The starting design is a 77-residue minibinder whose three helices sit against a phenylalanine-rich surface of its target, a bacterial DUF192 domain-containing protein.

Target sequence: MAKLINERTNQVILEDLRIAETFFSRFRGLMGVKSIPENSGLMITPCNSVHCFFMKFPIDVIFLDKENRVVHIMDSVKPGSISPIVRKAKYVIEANAYILNEKLQIGDKLIFNN

Starting binder sequence: GDGPSVPFTVALFRELRELVAEYGLDPRELSEEEVLRLMAEAGERVLEEFRDDPEVRRFYREFARELVEELREFLRQ

This is the structural model for those sequences.
């Protein structure tokens, strides 16, 4: 489990970041989950597009390149939505709506602290 | 995109959409257990449709093994 930190602000963005990197977990994501703790998130890697199929709550989604820079942000994505393909992205991070957008912007570099 | 297409992934989500429609389900109302069961059924449909494709067989095997592990953990509560 890792903390997510914005290098520019040195602010902890998420306290508990889980990683979905197995074949099934990447497809499952947060489907069917009623809620997650406010400071929790899910990294899906590799990934350049998300499906909110079977989602039960709105989420913020950020897309990151291989150098851990934010290249795209989707805030408050509603259940049932499908993202575009973000060609520059190598992975995504999902969290509760209204959490990530307030704490980072396009171009920010993120740090993972174990 | 220029990246390689993953035939299993595309087929899996197509089958999930078809199952939701066939069963008259609301995707936003499904529990985790119901999602896991629909994913199992969708995976079986993909395997049946593409049974002669070794790449699809390989992805299905990986998918199914991990799905079984997830179901076992869920049922243990």

A target helix presents Phe23, Phe24 and Phe27, which meet nonpolar side chains from across the binder. A target loop presents Phe53 and Phe54, covered by binder helix 1, the following loop and helix 2. Among the polar contacts, binder Glu66 hydrogen-bonds to target Thr22, and binder Glu70 forms a salt bridge with target Arg28.

All structures and binding changes here are computational predictions, not experimental observations. Each candidate is made from the best design so far, called the template, and compared with it. Swaps always refer to binder residues.

## Candidate 1

Leu16→Asn, Arg28→Gln and Val35→Leu together are expected to reduce affinity. In the template, binder Leu16 and Val35 both rest against target Phe54, with Val35 also reaching target Met31, while the binder's Arg28 only grazes target Met55 and Lys56. The candidate has no reliable binding position. Disturbed packing around Phe54 is a plausible cause, but no single swap can be blamed.

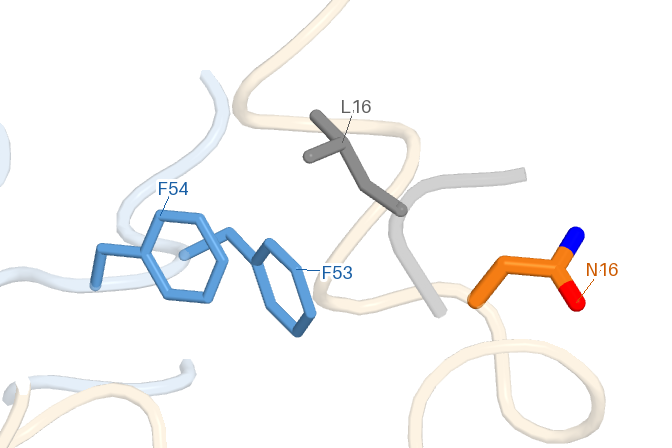
Leu16→Asn overlaid on the template's pose near target Phe53 and Phe54, with the old side chain gray, the new one orange and target residues blue. Each close-up shows one of several predicted models, with close polar atoms joined by dashes; the text follows the consensus of the predictions, so the two can differ.

## Candidate 2

Leu67→Lys is predicted to destabilize the complex. The leucine, in helix 3, lies against target Phe24, and with lysine the binder cannot be placed with confidence. A charged amine prefers water, so it probably makes a poorer cover for this ring.

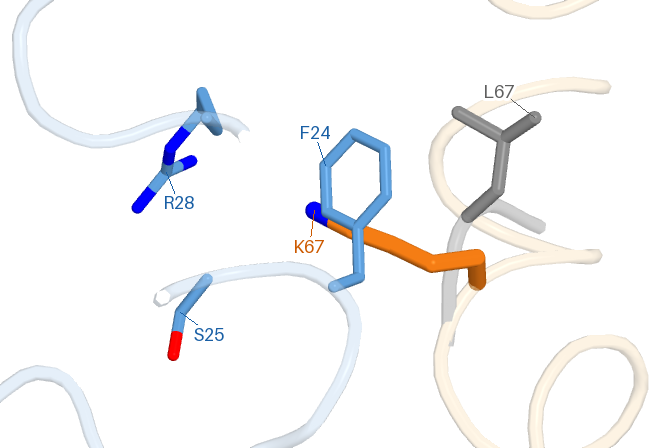
Leu67→Lys overlaid on the template's pose, beside target Phe24, Ser25 and Arg28.

## Candidate 3

Met39→Pro is predicted to be harmful. From helix 2, methionine reaches target Phe24, Phe27 and Met31. The new contacts are uncertain, but proline is much shorter and lacks the backbone NH that a helix needs, so both packing and helix shape may suffer.

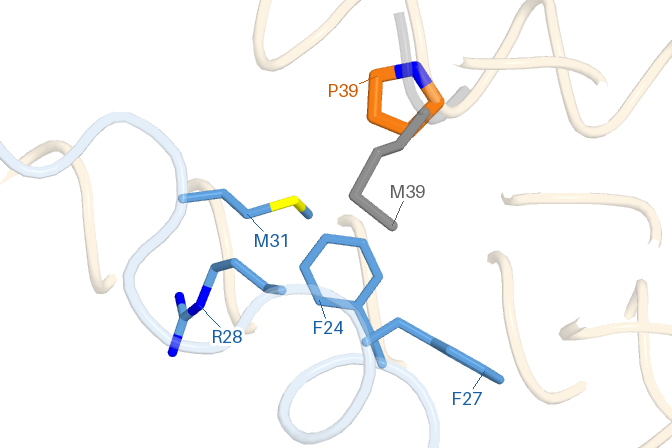
Met39→Pro on the template's pose, among target Phe24, Phe27, Arg28 and Met31.

## Candidate 4

Pairing Ser5→Glu with Thr9→Gly in helix 1 is expected to reduce affinity. Binder Ser5 has no steady partner, whereas Thr9 touches target Phe27. No dependable arrangement emerges for the candidate. Glycine removes the contacting side chain and tends to loosen helices, a possible explanation, though the swaps are not tested separately.

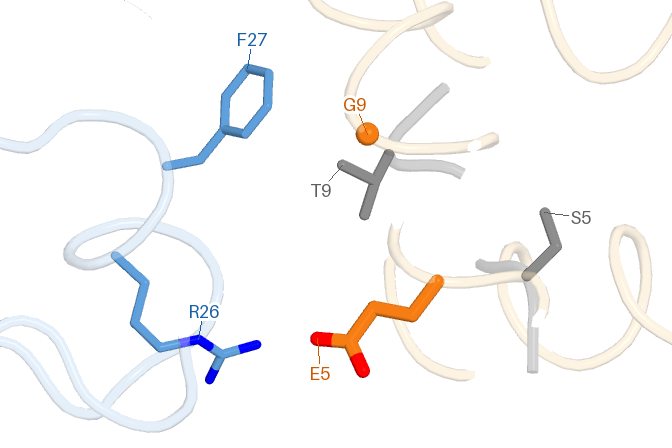
Thr9→Gly and Ser5→Glu with target Arg26 and Phe27.

## Candidate 5

Ser31→Gly with Leu38→Lys is predicted to destabilize the complex. The serine, in the loop before helix 2, only brushes target Gly32, and the leucine, within that helix, only brushes target Phe54. These light contacts explain little, and the new fit is unresolved. A looser loop or a charge near the ring might contribute.

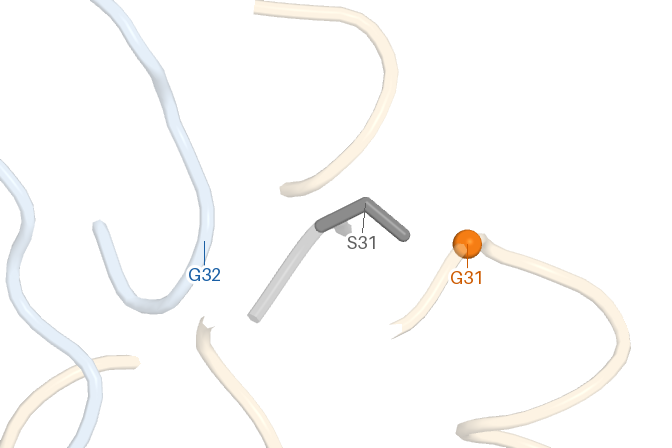
Ser31→Gly overlaid on the template's pose next to target Gly32.

## Candidate 6

Glu32→Asp is expected to reduce affinity. This helix 2 glutamate lies along target Gly32 and Val33. Aspartate keeps the charge but is one methylene shorter, and the binder's placement becomes uncertain. Charge alone therefore seems insufficient here: reach, or glutamate's greater preference for helices, may matter.

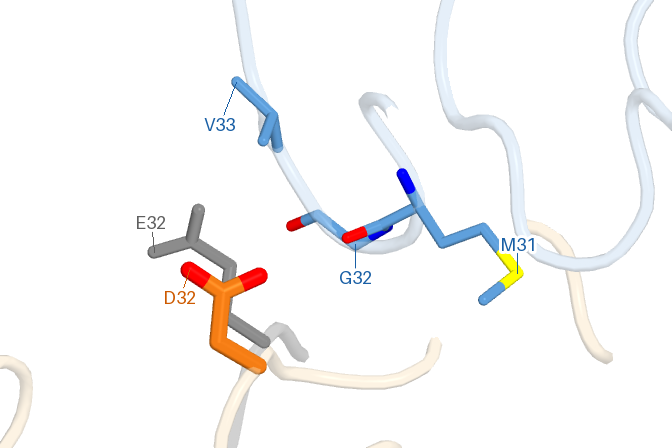
Glu32→Asp on the template's pose, beside target Met31, Gly32 and Val33.

## Candidate 7

The combination of Arg17→Trp, Ser31→Gly and Val35→Phe is predicted to be harmful. In the template, the arginine leans on target Phe53, the serine skims target Gly32, and the valine fits against target Met31 and Phe54. Large rings could crowd this region, although without a trustworthy model of the new complex that remains an inference.

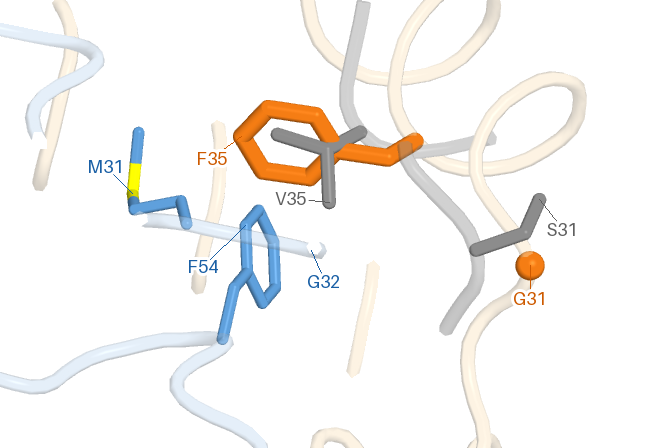
Val35→Phe and Ser31→Gly on the template's pose, with target Met31, Gly32 and Phe54.

## Candidate 8

Leu16→Phe and Phe63→Gln are together expected to reduce affinity. The first enlarges the side chain facing target Phe54. The second replaces a helix 3 ring that meets target Phe23 and Phe24 with a polar amide. The candidate finds no clear seat, perhaps through crowding, lost nonpolar contact or both.

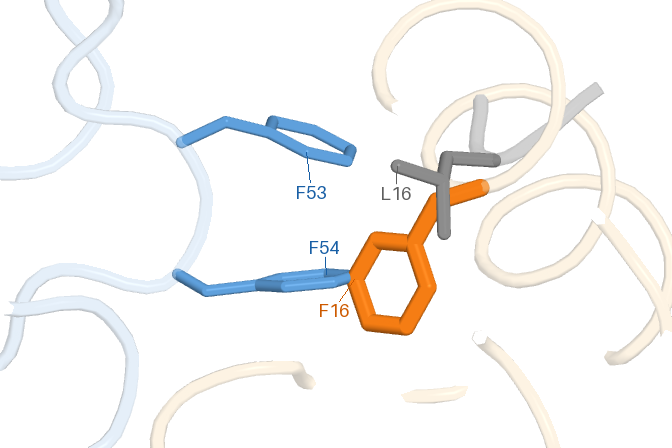
Leu16→Phe overlaid on the template's pose near target Phe53 and Phe54.

## Candidate 9

Leu16→Tyr, Met39→His and Glu70→Trp are jointly predicted to destabilize the complex. The leucine meets target Phe54, the methionine spans target Phe24, Phe27 and Met31, and the glutamate touches Phe24 while pairing with target Arg28. Each flexible side chain becomes a rigid ring that may fit poorly, but the resulting contacts cannot be read reliably.

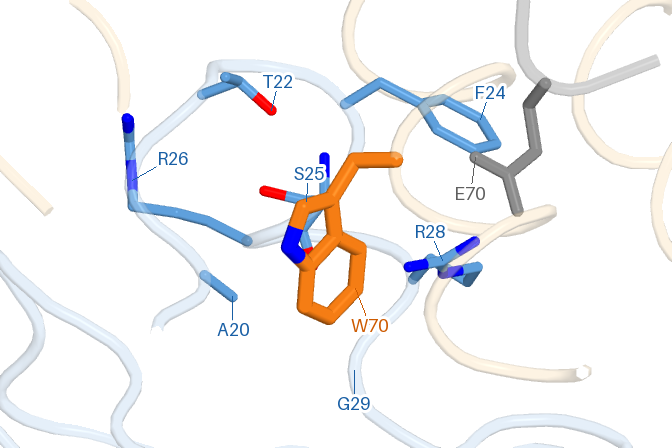
Glu70→Trp on the template's pose, with target residues including Thr22, Phe24 and Arg28.

## Candidate 10

Glu29→Lys, Leu38→Met and Phe63→Leu are predicted to be harmful as a set. Binder Glu29, in the loop, and Leu38 make only glancing contact with target Lys56 and Phe54, respectively. How the candidate docks is unclear. Possible costs include repulsion between the lysines and loss of the binder ring against target Phe23 and Phe24.

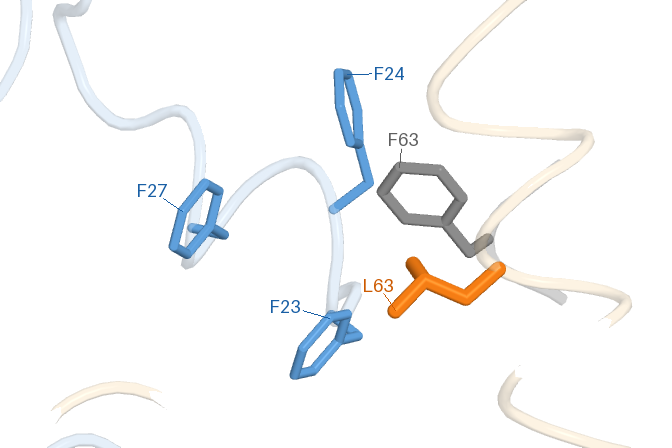
Phe63→Leu with target Phe23, Phe24 and Phe27.

## Candidate 11

Met39→Gly is expected to reduce affinity. Glycine has no side chain to offer target Phe24, Phe27 and Met31, and no well-defined complex results. As with proline, the likely lesson is that this site needs a long nonpolar side chain that also supports the helix.

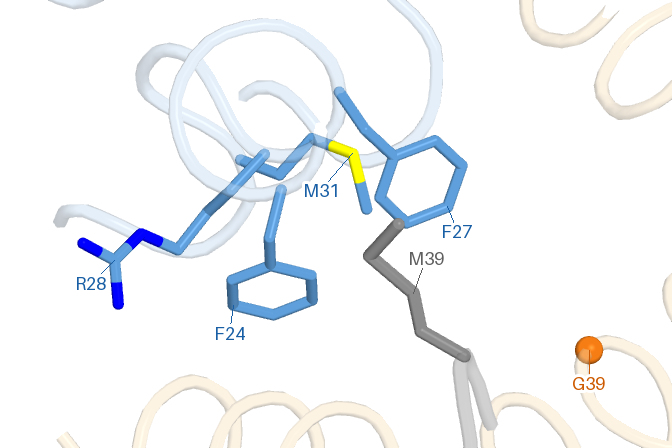
Met39→Gly with target Phe24, Phe27, Arg28 and Met31.

## Candidate 12

Leu16→Asn, now on its own, is predicted to destabilize the complex. Replacing the leucine against target Phe54 is enough to leave the binding position in doubt, without the other swaps of candidate 1. Since candidates with phenylalanine or tyrosine here also fall behind, a medium-sized aliphatic side chain seems to suit best, though those rings came with other swaps.

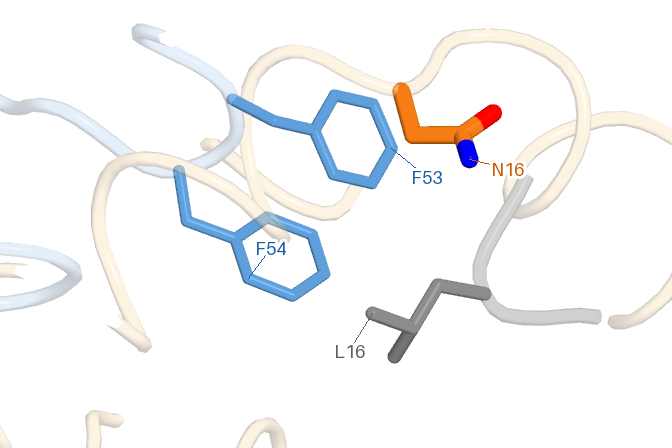
Leu16→Asn on the template's pose, beside target Phe53 and Phe54.

## Candidate 13

Glu66→Pro with Leu67→Phe is predicted to be harmful. Both original residues contact target Phe24, and the glutamate also hydrogen-bonds to target Thr22. The candidate's orientation is uncertain. Proline cannot supply that side-chain bond and may bend helix 3, while phenylalanine may be too bulky.

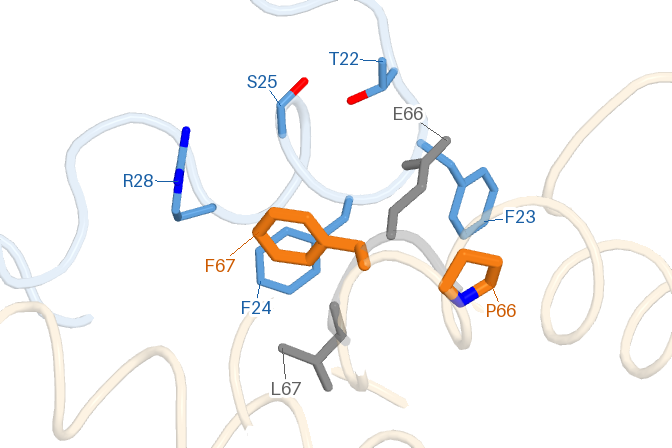
Glu66→Pro and Leu67→Phe on the template's pose, near target Thr22, Phe23 and Phe24.

## Candidate 14

Phe63→Leu plus Glu66→Thr is expected to reduce affinity, so the starting design remains the template. Leucine offers target Phe23 and Phe24 less surface than a ring does, and threonine may be too short to bond with target Thr22. No convincing bound structure is available to distinguish these explanations.

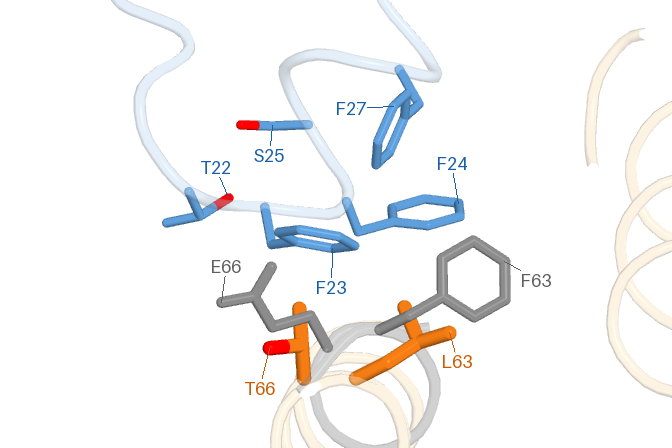
Glu66→Thr and Phe63→Leu on the template's pose, near target Thr22, Phe23 and Phe24.

## Candidate 15

Ser5→Glu, Phe13→Leu and Glu18→Ala, all in helix 1, are expected to enhance affinity greatly. Where serine had no lasting contact, binder Glu5 lies against target Phe23 and forms a salt bridge with target Arg26. Binder Leu13 keeps the contacts with target Phe27 and His51, and position 18 has no steady contact before or after.

The salt bridge is an attractive explanation, but Ser5→Glu also appears in candidate 4, so it does not guarantee a gain. A better fit of leucine or alanine's preference for helices could contribute. All three swaps enter the template.

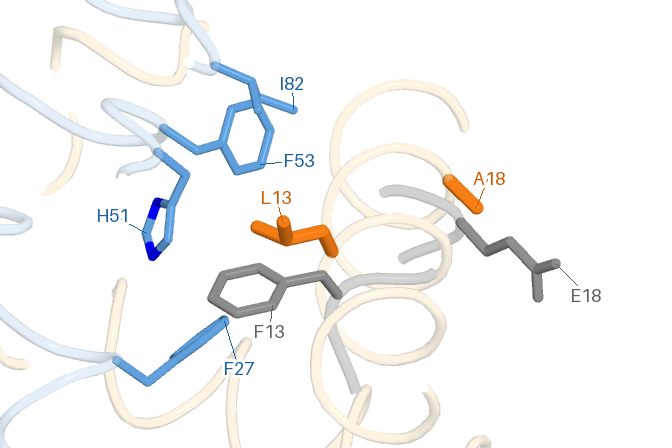
Phe13→Leu and Glu18→Ala with target Phe27, His51, Phe53 and Ile82.

## Candidate 16

Glu66→Gln with Leu67→Phe is predicted to destabilize the complex severely. Glutamine keeps the length of the side chain bonded to target Thr22 but loses its charge, which may weaken the hydrogen bond. Phenylalanine adds bulk beside target Phe24. Either could explain why the binder no longer settles into a definite position.

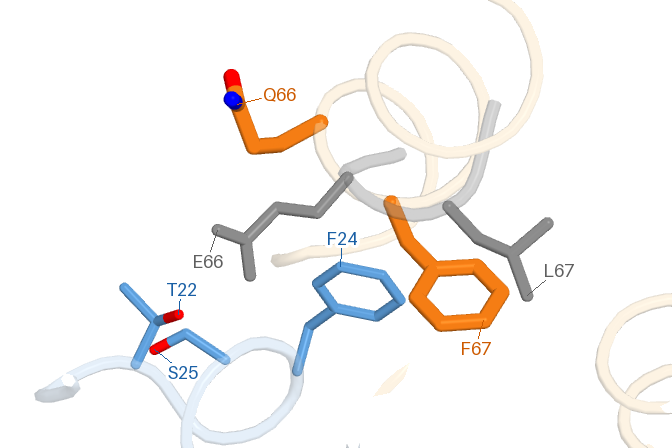
Glu66→Gln and Leu67→Phe on the template's pose, beside target Thr22, Phe24 and Ser25.

## Candidate 17

Phe59→Leu is predicted to be helpful. The helix 3 phenylalanine has no consistent target contact, but leucine meets target Phe23, and binder Leu12 now reaches that ring too. The smaller side chain probably lets helices 1 and 3 close more snugly around it. This swap joins the template.

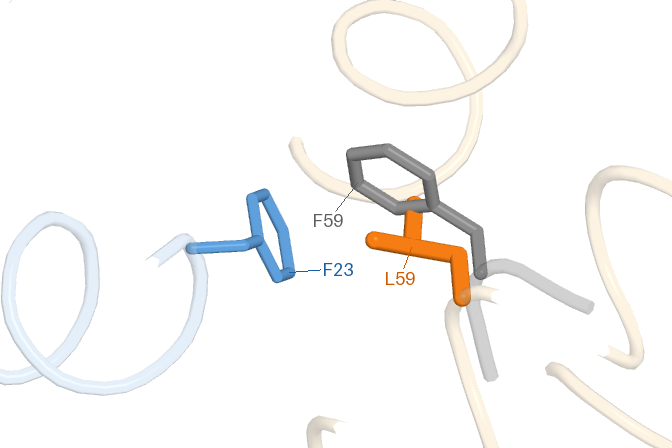
Phe59→Leu beside target Phe23.

## Candidate 18

Leu38→Val and Glu70→Ala together are predicted to stabilize the complex, and both are carried forward. Valine keeps the contact with target Phe54. Alanine still touches target Phe24 but gives up the salt bridge to target Arg28. These contacts do not explain the gain, though they suggest that this particular bridge is dispensable.

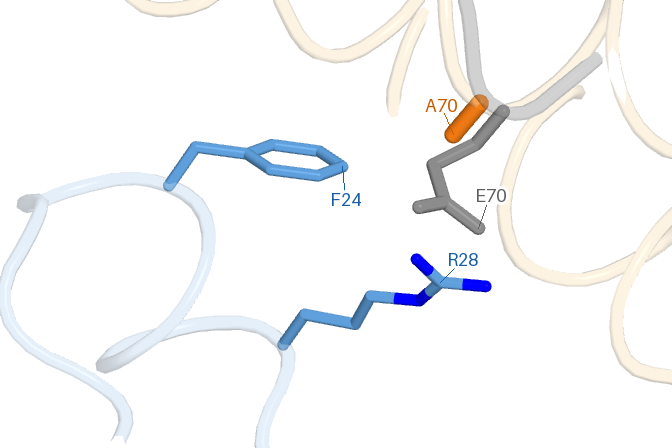
Glu70→Ala with target Phe24 and Arg28.

## Candidate 19

Glu66→Trp is expected to reduce affinity sharply, and the template stands. Tryptophan cannot accept a hydrogen bond from target Thr22 as glutamate can, and the binder's position becomes unreliable. Bulk beside target Phe24 may contribute, but the losses in candidates carrying proline, threonine or glutamine here suggest a need for the carboxylate itself.

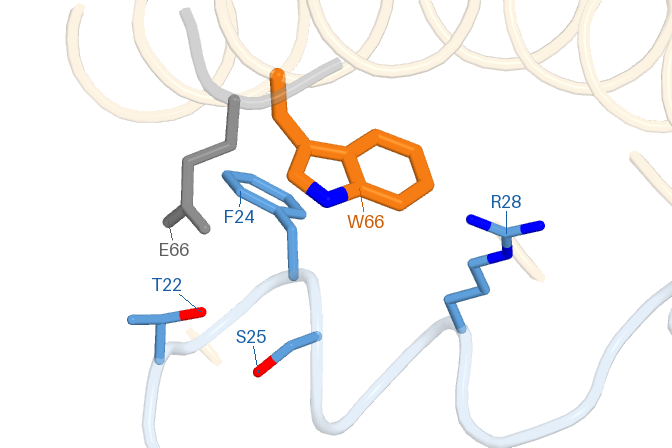
Glu66→Trp with target Thr22, Phe24, Ser25 and Arg28.

## The resulting design

The best design overall is candidate 18, which is predicted to bind far better than the start. It carries Ser5→Glu, Phe13→Leu, Glu18→Ala, Leu38→Val, Phe59→Leu and Glu70→Ala.

Final binder sequence: GDGPEVPFTVALLRELRALVAEYGLDPRELSEEEVLRVMAEAGERVLEEFRDDPEVRRLYREFARELVEALREFLRQ

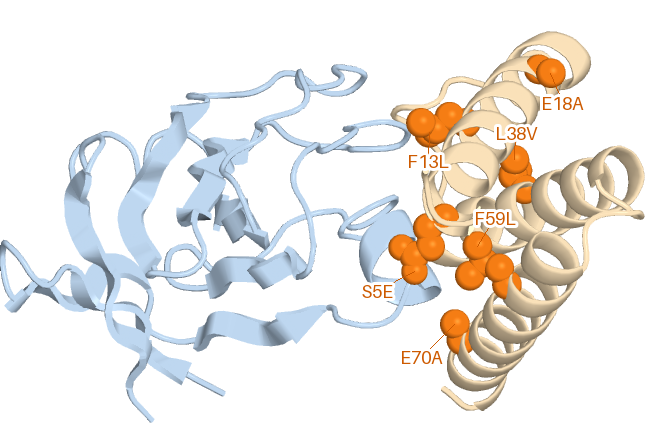
The final complex, with the target pale blue, the binder pale orange and side chains that differ from the start as orange spheres.

The predictions favor a binder that covers this target's phenylalanines with closely fitting, mostly aliphatic side chains. Binder Phe8, Thr9, Leu12, Leu13, Leu36, Met39, Leu59, Phe63 and Leu67 surround target Phe23, Phe24 and Phe27. Binder Leu16, Arg17, Val20, Pro27, Leu30, Val35 and Val38 cover target Phe53 and Phe54. Single swaps give the clearest support for leucine at binder positions 16, 59 and 67 and methionine at 39.

Among polar residues, they favor glutamate at binder position 66, bonded to target Thr22, and at 32, which in the final design pairs with target Arg28. Glutamate at position 5, facing target Arg26, and smaller side chains at 13, 38 and 70 are supported only in combination.

They disfavor glycine or proline at helical contact sites, polar or charged replacements for binder Leu16 and Leu67, shortening of Glu32 and replacement of Glu66. Every candidate that introduces an aromatic ring is predicted to bind less well, so fit appears to count for more than added bulk on this surface.